# Reshaping a minibinder against lymphocyte antigen 86

A lone aspartate, the only acidic residue in a largely hydrophobic site, sat in a loop of our target, lymphocyte antigen 86. Facing it was an 80-residue helical minibinder.

The target: MNGVAAALLVWILTSPSSSDHGSENGWPKHTACNSGGLEVVYQSCDPLQDFGLSIDQCSKQIQSNLNIRFGIILRQDIRKLFLDITLMAKGSSILNYSYPLCEEDQPKFSFCGRRKGEQIYYAGPVNNPGLDVPQGEYQLLLELYNENRATVACANATVTSS

The starting binder: SEPLTEEEKEIYEKFLKNASPYYRKILEKFSPEQIKQFKKYFKSAVKVYKQSKAEGDEDAEERMYNLLYIVINILAILNQ

The predicted pose of the binder on its target:
């Protein structure tokens, strides 16, 4: 079974039609997950770099200990780190929220406090209360900023729940 | 943040009455600050709903409800 699945993936990935996932802003679209009725596709909106994200065993019923793999090379120090979330609908921002991921007195992740030039690779849980993702297609702008409001990462993400 | 207009209040009350019991229970546990944030984003969702309705989208209300459920999820996660 694994050999057949690998062969099919190679055929799909080598198809000329798969190459026109081409970049609207210089970077390709990536599928972070597509399982359990949930698809997450993202594209870096940082003109200077791409980054890696995958979500293990995602589903429209998101489990409380969701596992991710996240990889990036830091172009900025991250003494503090903020996740800005913008939910978009019909070209308008519905929600804009800033969440502190790294604080000097409460470092929540082992990568907090790392310096410019270092590589982050995080493989582990993202704790959450457990969620149902309602049916639909949702556009998210996800941004990481440091203490100086310098861009650490930027992603346009499409979340599709069916 | 501006208070809800009369039209917005009518839509809000209809949402509270007709919303999924799952999301209604989450919203009922929101603090006053979370409710203030929700109402701010609710006003933005109503604006999109009115655009969709004016464009002839027969599913505009359902799409607004699902958008509001996403907002409830985000606020529930980020304020824990």
């Amino acid at each position: 079974m694994n050999g057949v699945a690998a062969a099919l993936l190679v055929w799909i990935l080598t198809s000329p039609s798969s190459s026109d996932h081409g970049s609207e802003n210089g970077w390709p679209k990536h599928t972070a997950c597509n399982s359990g009725g949930l698809e997450v596709v993202y594209q870096s909106c940082d003109p200077l770099q791409d980054f890696g994200l995958s979500i293990d065993q995602c589903s429209k019923q998101i489990q409380s200990n969701l596992n991710i793999r996240f990889g990036i090379i830091l172009r900025q120090d991250i003494r503090k780190l903020f996740l800005d979330i913008t939910l978009m609908a019909k070209g308008s921002s519905i929600l804009n929220y800033s969440y502190p991921l790294c604080e000097e007195d409460q470092p929540k992740f082992s990568f907090c406090g790392r310096r410019k030039g270092e590589q982050i690779y995080y493989a582990g849980p993202v704790n959450n209360p457990g969620l149902d993702v309602p049916q639909g297609e949702y556009q998210l702008l996800l941004e990481l900023y440091n203490e100086n409001r310098a861009t650490v990462a930027c992603a346009n993400a499409t979340v599709t729940s069916s | 943040s501006e208070p809800l207009t009369e039209e917005e209040k009518e839509i809000y009350e209809k949402f509270l009455k007709n919303a999924s019991p799952y999301y209604r229970k989450i919203l009922e546990k929101f603090s006053p600050e979370q409710i203030k944030q929700f109402k701010k984003y609710f006003k933005s969702a109503v604006k999109v709903y009115k655009q969709s309705k004016a464009e002839g989208d027969e599913d505009a209300e359902e799409r607004m409800y699902n958008l509001l459920y996403i907002v409830i999820n985000i606020l529930a996660i980020l304020n824990q």

Nothing was measured in a lab: the structures were predicted, and each effect was judged from the computed interface.

At the start, the binder's second helix reached that aspartate, D132, and its third lay along the target strand carrying I94 and L95. Its fourth helix and tail covered target L87, Y97 and the loop from P129 to P134. Each design was built on the best so far, the incumbent.

## Y41Q and I74L

We began with Y41Q and I74L, and the predicted outcome for binding was a decline. Both binder positions still touched target L95, but glutamine lost the tyrosine's hydrogen bond to the target's N96 backbone, and binder I70 left target L87. Either swap could have been responsible, and neither was kept.

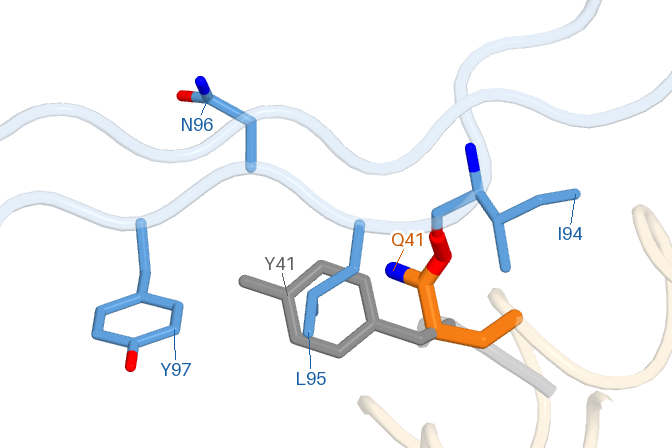
Y41Q beside target I94, L95, N96 and Y97, with the old side chain gray, the new one orange and target residues blue. The close-ups each come from a single predicted structure, whose polar contacts are dashed; a bond that most other predictions lack is treated as absent in the text.

## Y22F and Q80D

The Y22F and Q80D variant was predicted to bind much like the incumbent, which stayed. Phenylalanine rested against target D132, which tyrosine had only grazed, while the binder's last residue let go of target P129. Neither contact seemed to count for much.

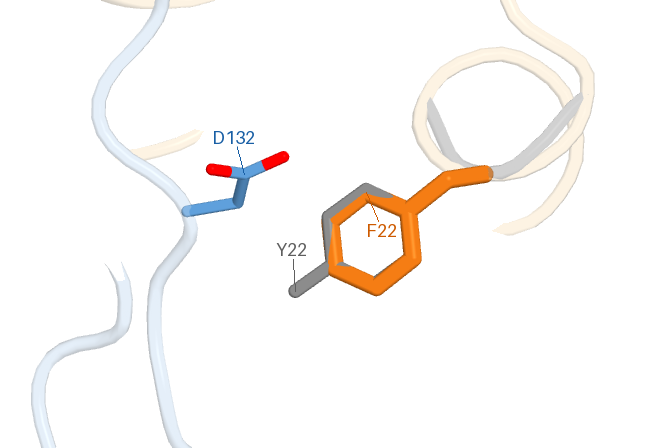
Y22F beside target D132, with the old binder laid onto the new pose.

## Y22R and N73L

With Y22R and N73L in place, the incumbent was far outperformed in predicted binding. Arginine hydrogen-bonded to the target's G130 backbone. Leucine gave up asparagine's bond to the target's D132 backbone but nestled among I62, P129 and L131, while binder Y23, I26 and A76 gained contacts on that loop. A nonpolar side chain plausibly suited this greasy patch better, though the swaps came together. Both were carried forward.

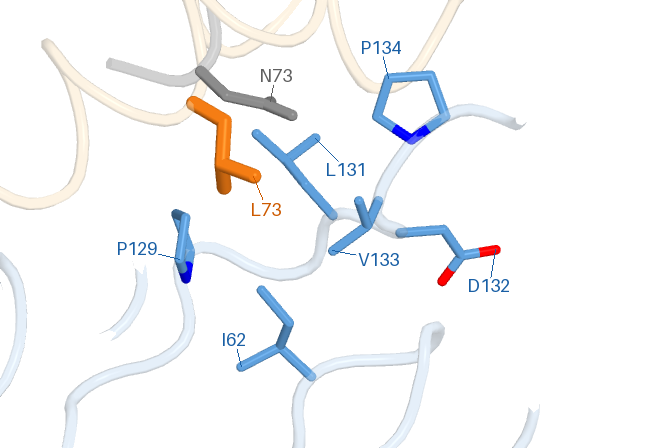
N73L among target I62, P129, L131 and D132.

## V48E and I77L

Next came V48E and I77L, and predicted binding declined. Valine had touched target A89, K90 and I94; glutamate kept only I94 and added a hydrogen bond to S92. Binder position 77 met target P129 either way. Trading nonpolar contact for a charge may have been costly, and the pair was dropped.

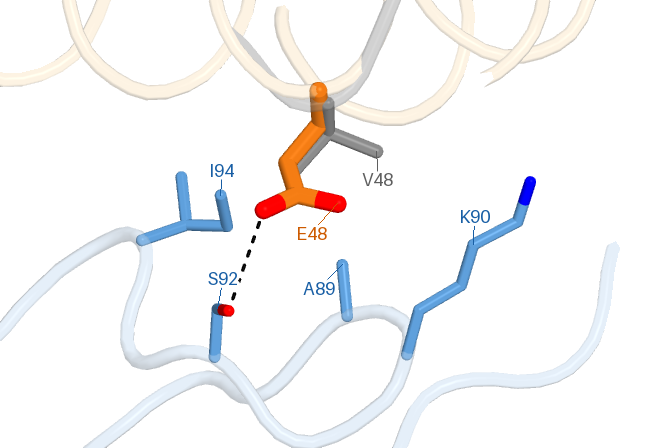
V48E beside target A89, K90, S92 and I94.

## R22Y and S44A

The R22Y and S44A variant was modelled as a far weaker binder than the incumbent. Tyrosine bonded to the target backbone at D132 instead of G130, and binder L73 and A76 lost target P129. Alanine, like serine, touched target I94. Looser loop packing may have contributed, but the contacts did not explain so large a fall.

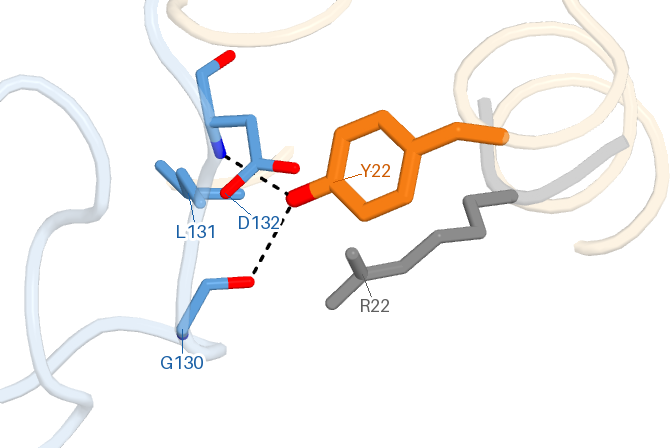
R22Y beside target G130, L131 and D132.

## S44N and I70V

Once S44N and I70V went in, the incumbent was outperformed in computed binding. Asparagine, longer than serine, reached the backbone of target I94 with a hydrogen bond, and binder L75 gained target L95. Valine preserved isoleucine's contacts with target L87, P134 and Y138. The new bond was a plausible but unisolated cause, and both swaps were kept.

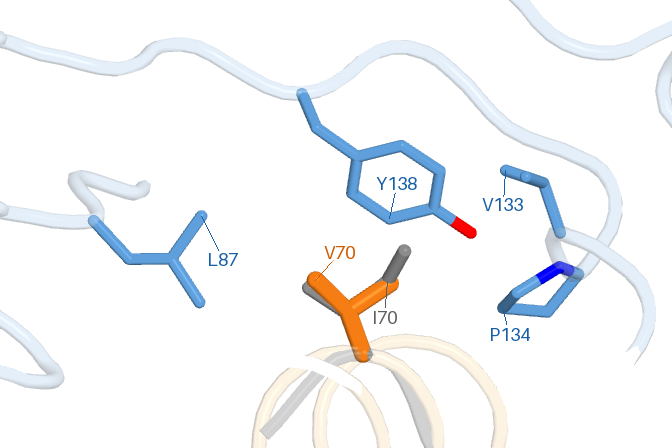
I70V among target L87, V133, P134 and Y138.

## V70T and N79D

The binder then took V70T and N79D, with no real change in predicted binding. Threonine, shaped like valine but polar, held target L87 and Y138 while losing P134. Aspartate gave up a faint contact with target Y97. The incumbent stayed.

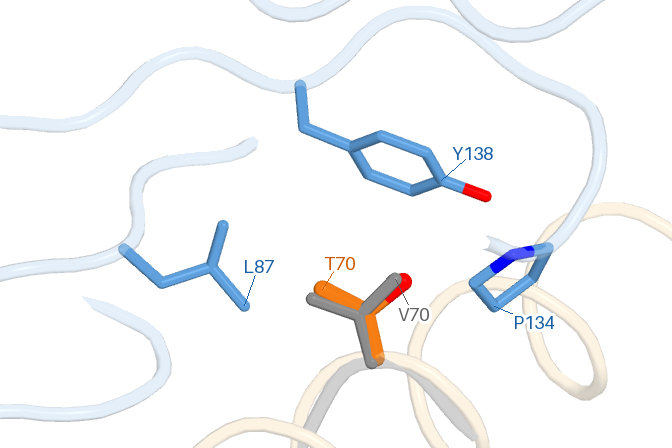
V70T beside target L87, P134 and Y138.

## R22Y and N44S

The R22Y and N44S variant was a weaker predicted binder than the incumbent. Serine lost the hydrogen bond to the target's I94 backbone. Tyrosine replaced arginine's bond to target G130 and salt bridge to D132 with a bond to the D132 backbone. Either reversal could have mattered, and both were discarded.

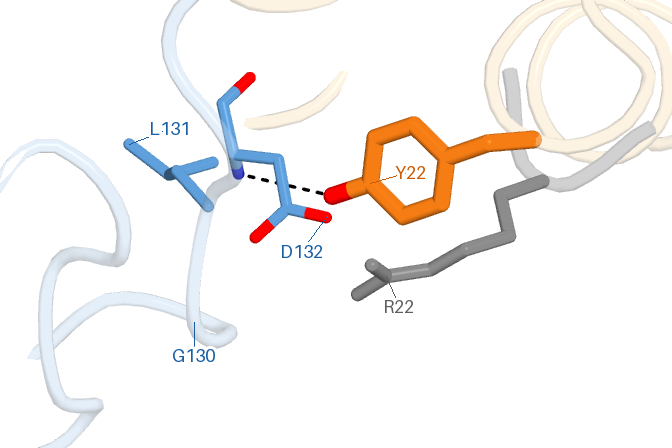
R22Y against the target loop at G130, L131 and D132.

## Y41A and L78F

When Y41A and L78F went ahead, the incumbent was surpassed in modelled binding. Phenylalanine kept target I85, Y97 and Y99, reached L83, and bonded to Y97 through its own backbone. Alanine lost the bond to target N96 but touched I94 and L95, while binder N44 added a bond to the target's S93 backbone. Perhaps the ring filled spare room while alanine let the helix settle. This became the incumbent.

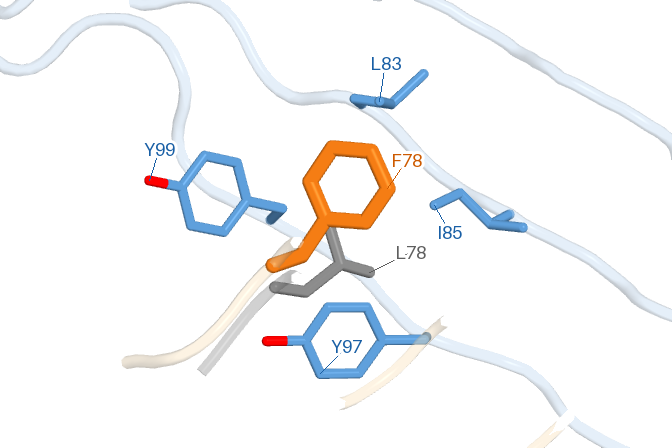
L78F among target L83, I85, Y97 and Y99.

## I26L and Q80Y

The swaps I26L and Q80Y left predicted binding about the same. Leucine added target P129, and tyrosine lay along N127, N128 and P129. However, binder A76 and I77 lost P129, and F78 lost its backbone bond. Gains and losses may have cancelled, and neither swap was kept.

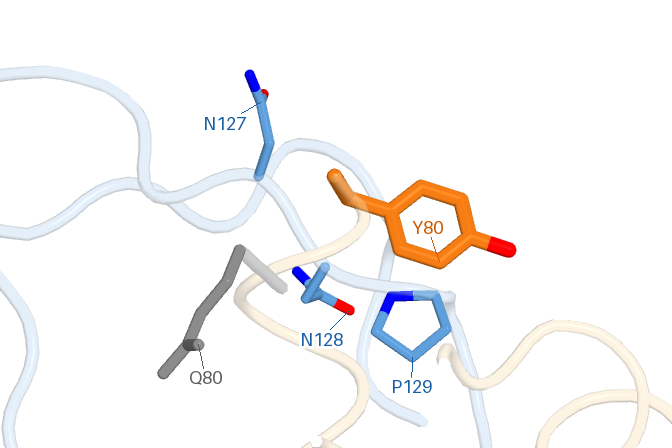
Q80Y beside target N127, N128 and P129, with the old binder laid onto the new pose.

## Q37R and Y65F

The Q37R and Y65F variant was essentially no different in computed binding. Arginine leaned on target Y97 as glutamine had, and binder position 65 made no lasting contact with either ring. The incumbent held.

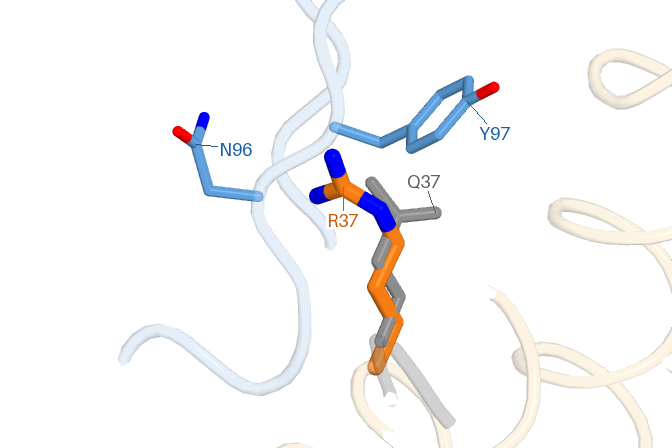
Q37R beside target N96 and Y97.

## E55Q and Y69L

With E55Q and Y69L, the incumbent was matched in predicted binding and remained. Glutamine removed the salt bridge to target K90, while leucine took over tyrosine's contact with target P134. Neither the charge pair nor the ring appeared essential.

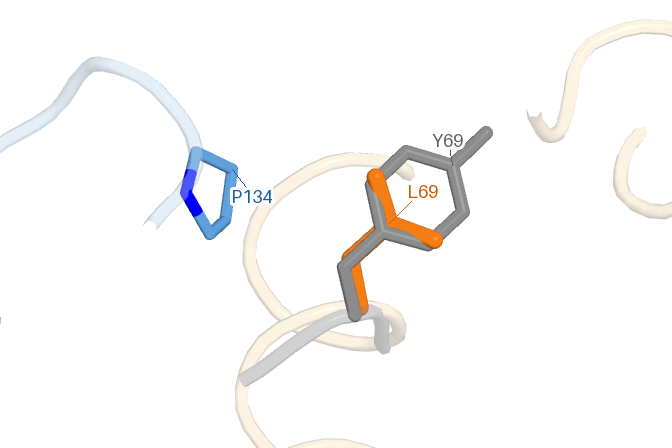
Y69L beside target P134.

## V71D and I74L

Then came V71D and I74L, and the modelled outcome was a decline in binding. Aspartate, like valine, only brushed target L87, I94 and L95, but a charge among such oily neighbours was probably unwelcome. Leucine lost target I85, and binder F78 lost its bond to target Y97. The pair was dropped.

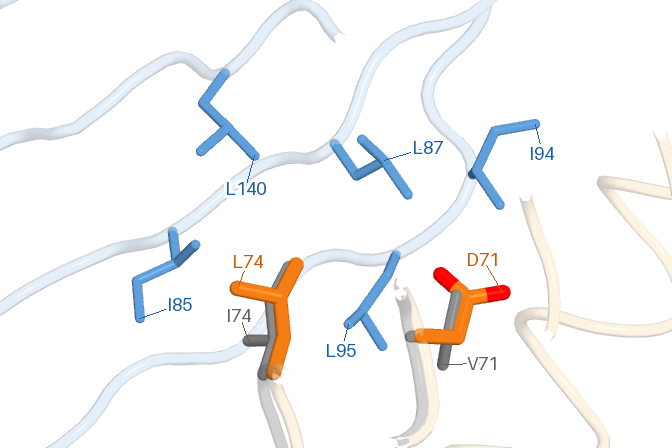
I74L and V71D among target I85, L87, I94, L95 and L140.

## R22Y and L73I

The R22Y and L73I variant was predicted to bind about as well as the incumbent, which stayed. Tyrosine kept the bond to target G130 without the salt bridge. Isoleucine held target L131 but lost I62, P129 and V133. The contacts did not explain why these losses were tolerated.

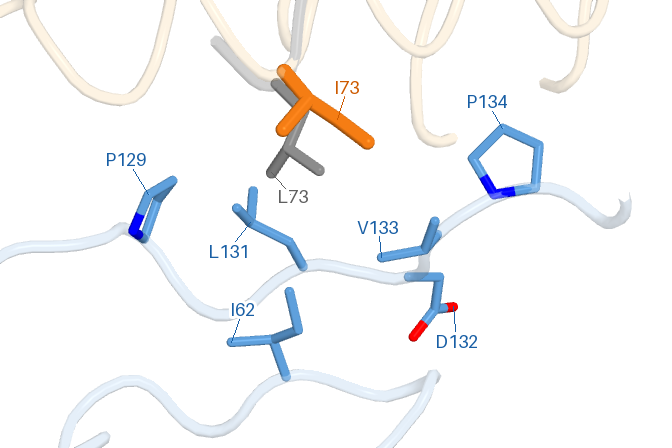
L73I among target I62, P129, L131 and V133.

## R22Y and A41Y

After R22Y and A41Y, the incumbent remained the better predicted binder. Binder Y22 lost the salt bridge to target D132. Binder Y41 regained its bond to target N96 but lacked alanine's contact with I94, and binder Q37 left target Y97. Bulk at 41 may have hindered the helix's fit, though it was not tested alone.

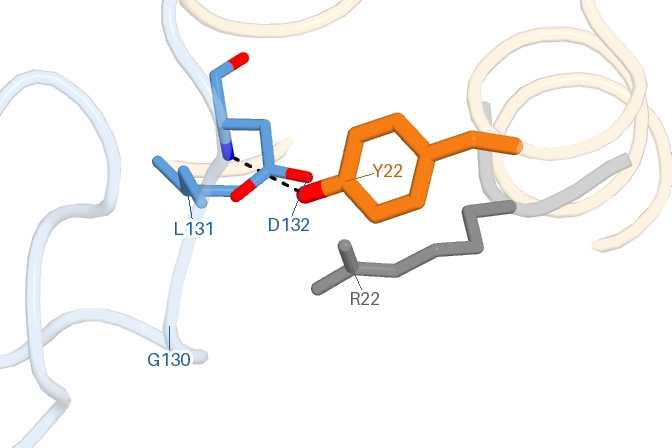
R22Y near target G130, L131 and D132.

## R22E and E33K

The binder next received R22E and E33K, with little change in expected binding. Glutamate lost the bonds to target G130 and D132 and scarcely reached L131, while binder position 33 stayed clear of the target. Binder N79 gained a bond to target Y97, perhaps compensating. Even charge reversal was tolerated, but the incumbent stood.

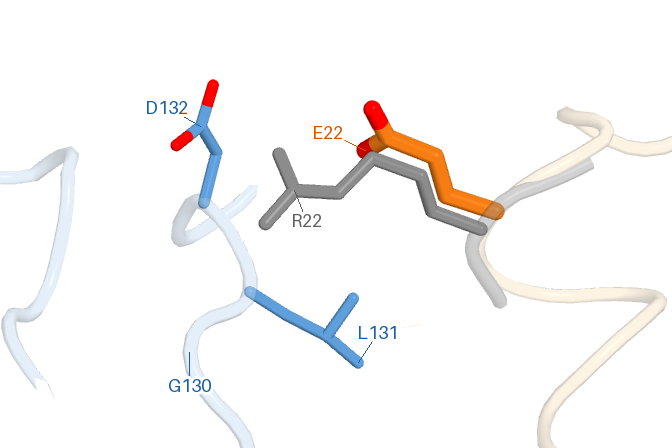
R22E beside target G130, L131 and D132.

## E55Q and I77T

The E55Q and I77T variant was level with the incumbent in predicted binding and was not adopted. The salt bridge to target K90 again seemed dispensable. Threonine touched target N128, replacing isoleucine's contact with P129 and backbone bond to N127, which suggested a forgiving edge.

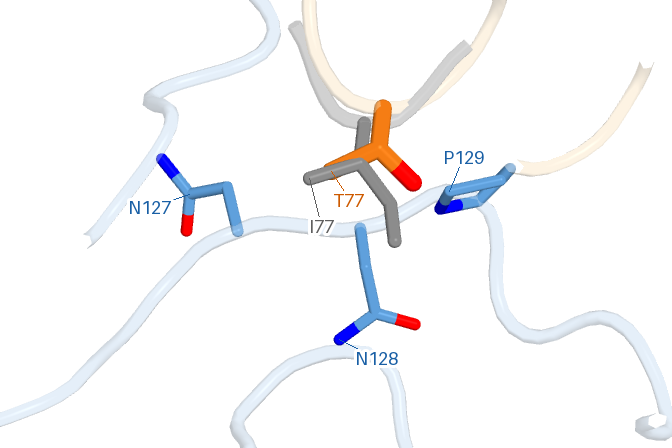
I77T beside target N127, N128 and P129.

## R22Y and R63K

With R22Y and R63K, the incumbent was matched in modelled binding and stayed. Tyrosine bonded to the target backbone at G130 and D132, perhaps offsetting the lost salt bridge and thinner loop packing. Binder position 63 made no stable contact either way, so arginine at 22 appeared replaceable in this background.

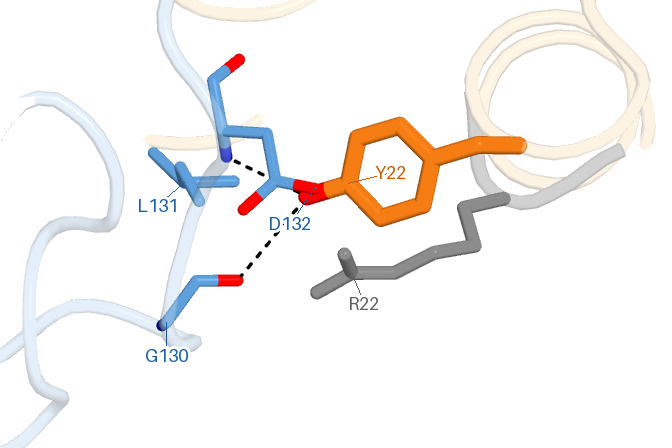
R22Y alongside target G130, L131 and D132.

## The design with Y22R, Y41A, S44N, I70V, N73L and L78F

The best design carried these six swaps and was predicted to bind far better than the start.

Its sequence: SEPLTEEEKEIYEKFLKNASPRYRKILEKFSPEQIKQFKKAFKNAVKVYKQSKAEGDEDAEERMYNLLYVVILILAIFNQ

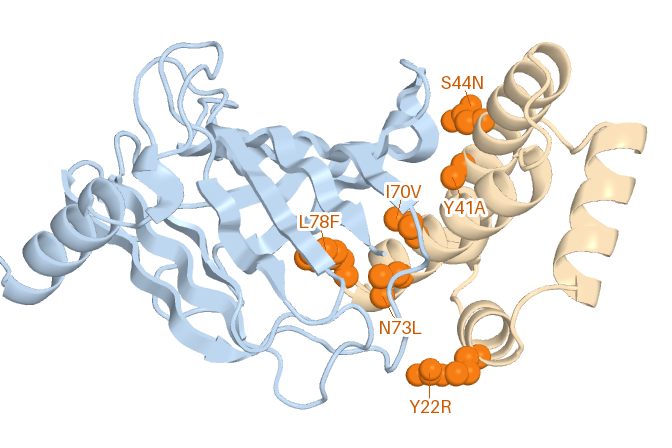
The final complex, with the target pale blue, the binder pale orange and the side chains that differ from the start as orange spheres.

So what did this target want? The predictions favored a hydrophobic face along the binder's fourth helix and tail: valine at 70 against target L87 and Y138, leucine at 73 against the loop around L131, isoleucine at 74 against I85 and L95, and phenylalanine at 78 beside Y97 and Y99. Threonine at 70 and isoleucine at 73 were tolerated.

Along the target strand, they favored a small residue at binder position 41 and an asparagine at 44 that could reach the target backbone. Binder R22 bonded to the loop, but was replaceable in the final background, as was E55 with its salt bridge.

The predictions disfavored designs with an acid at binder position 48 or 71, leucine at 74, or tyrosine at 22 combined with a shortened 44 or a return to tyrosine at 41. Because every swap came with a partner, each of these preferences remained an inference.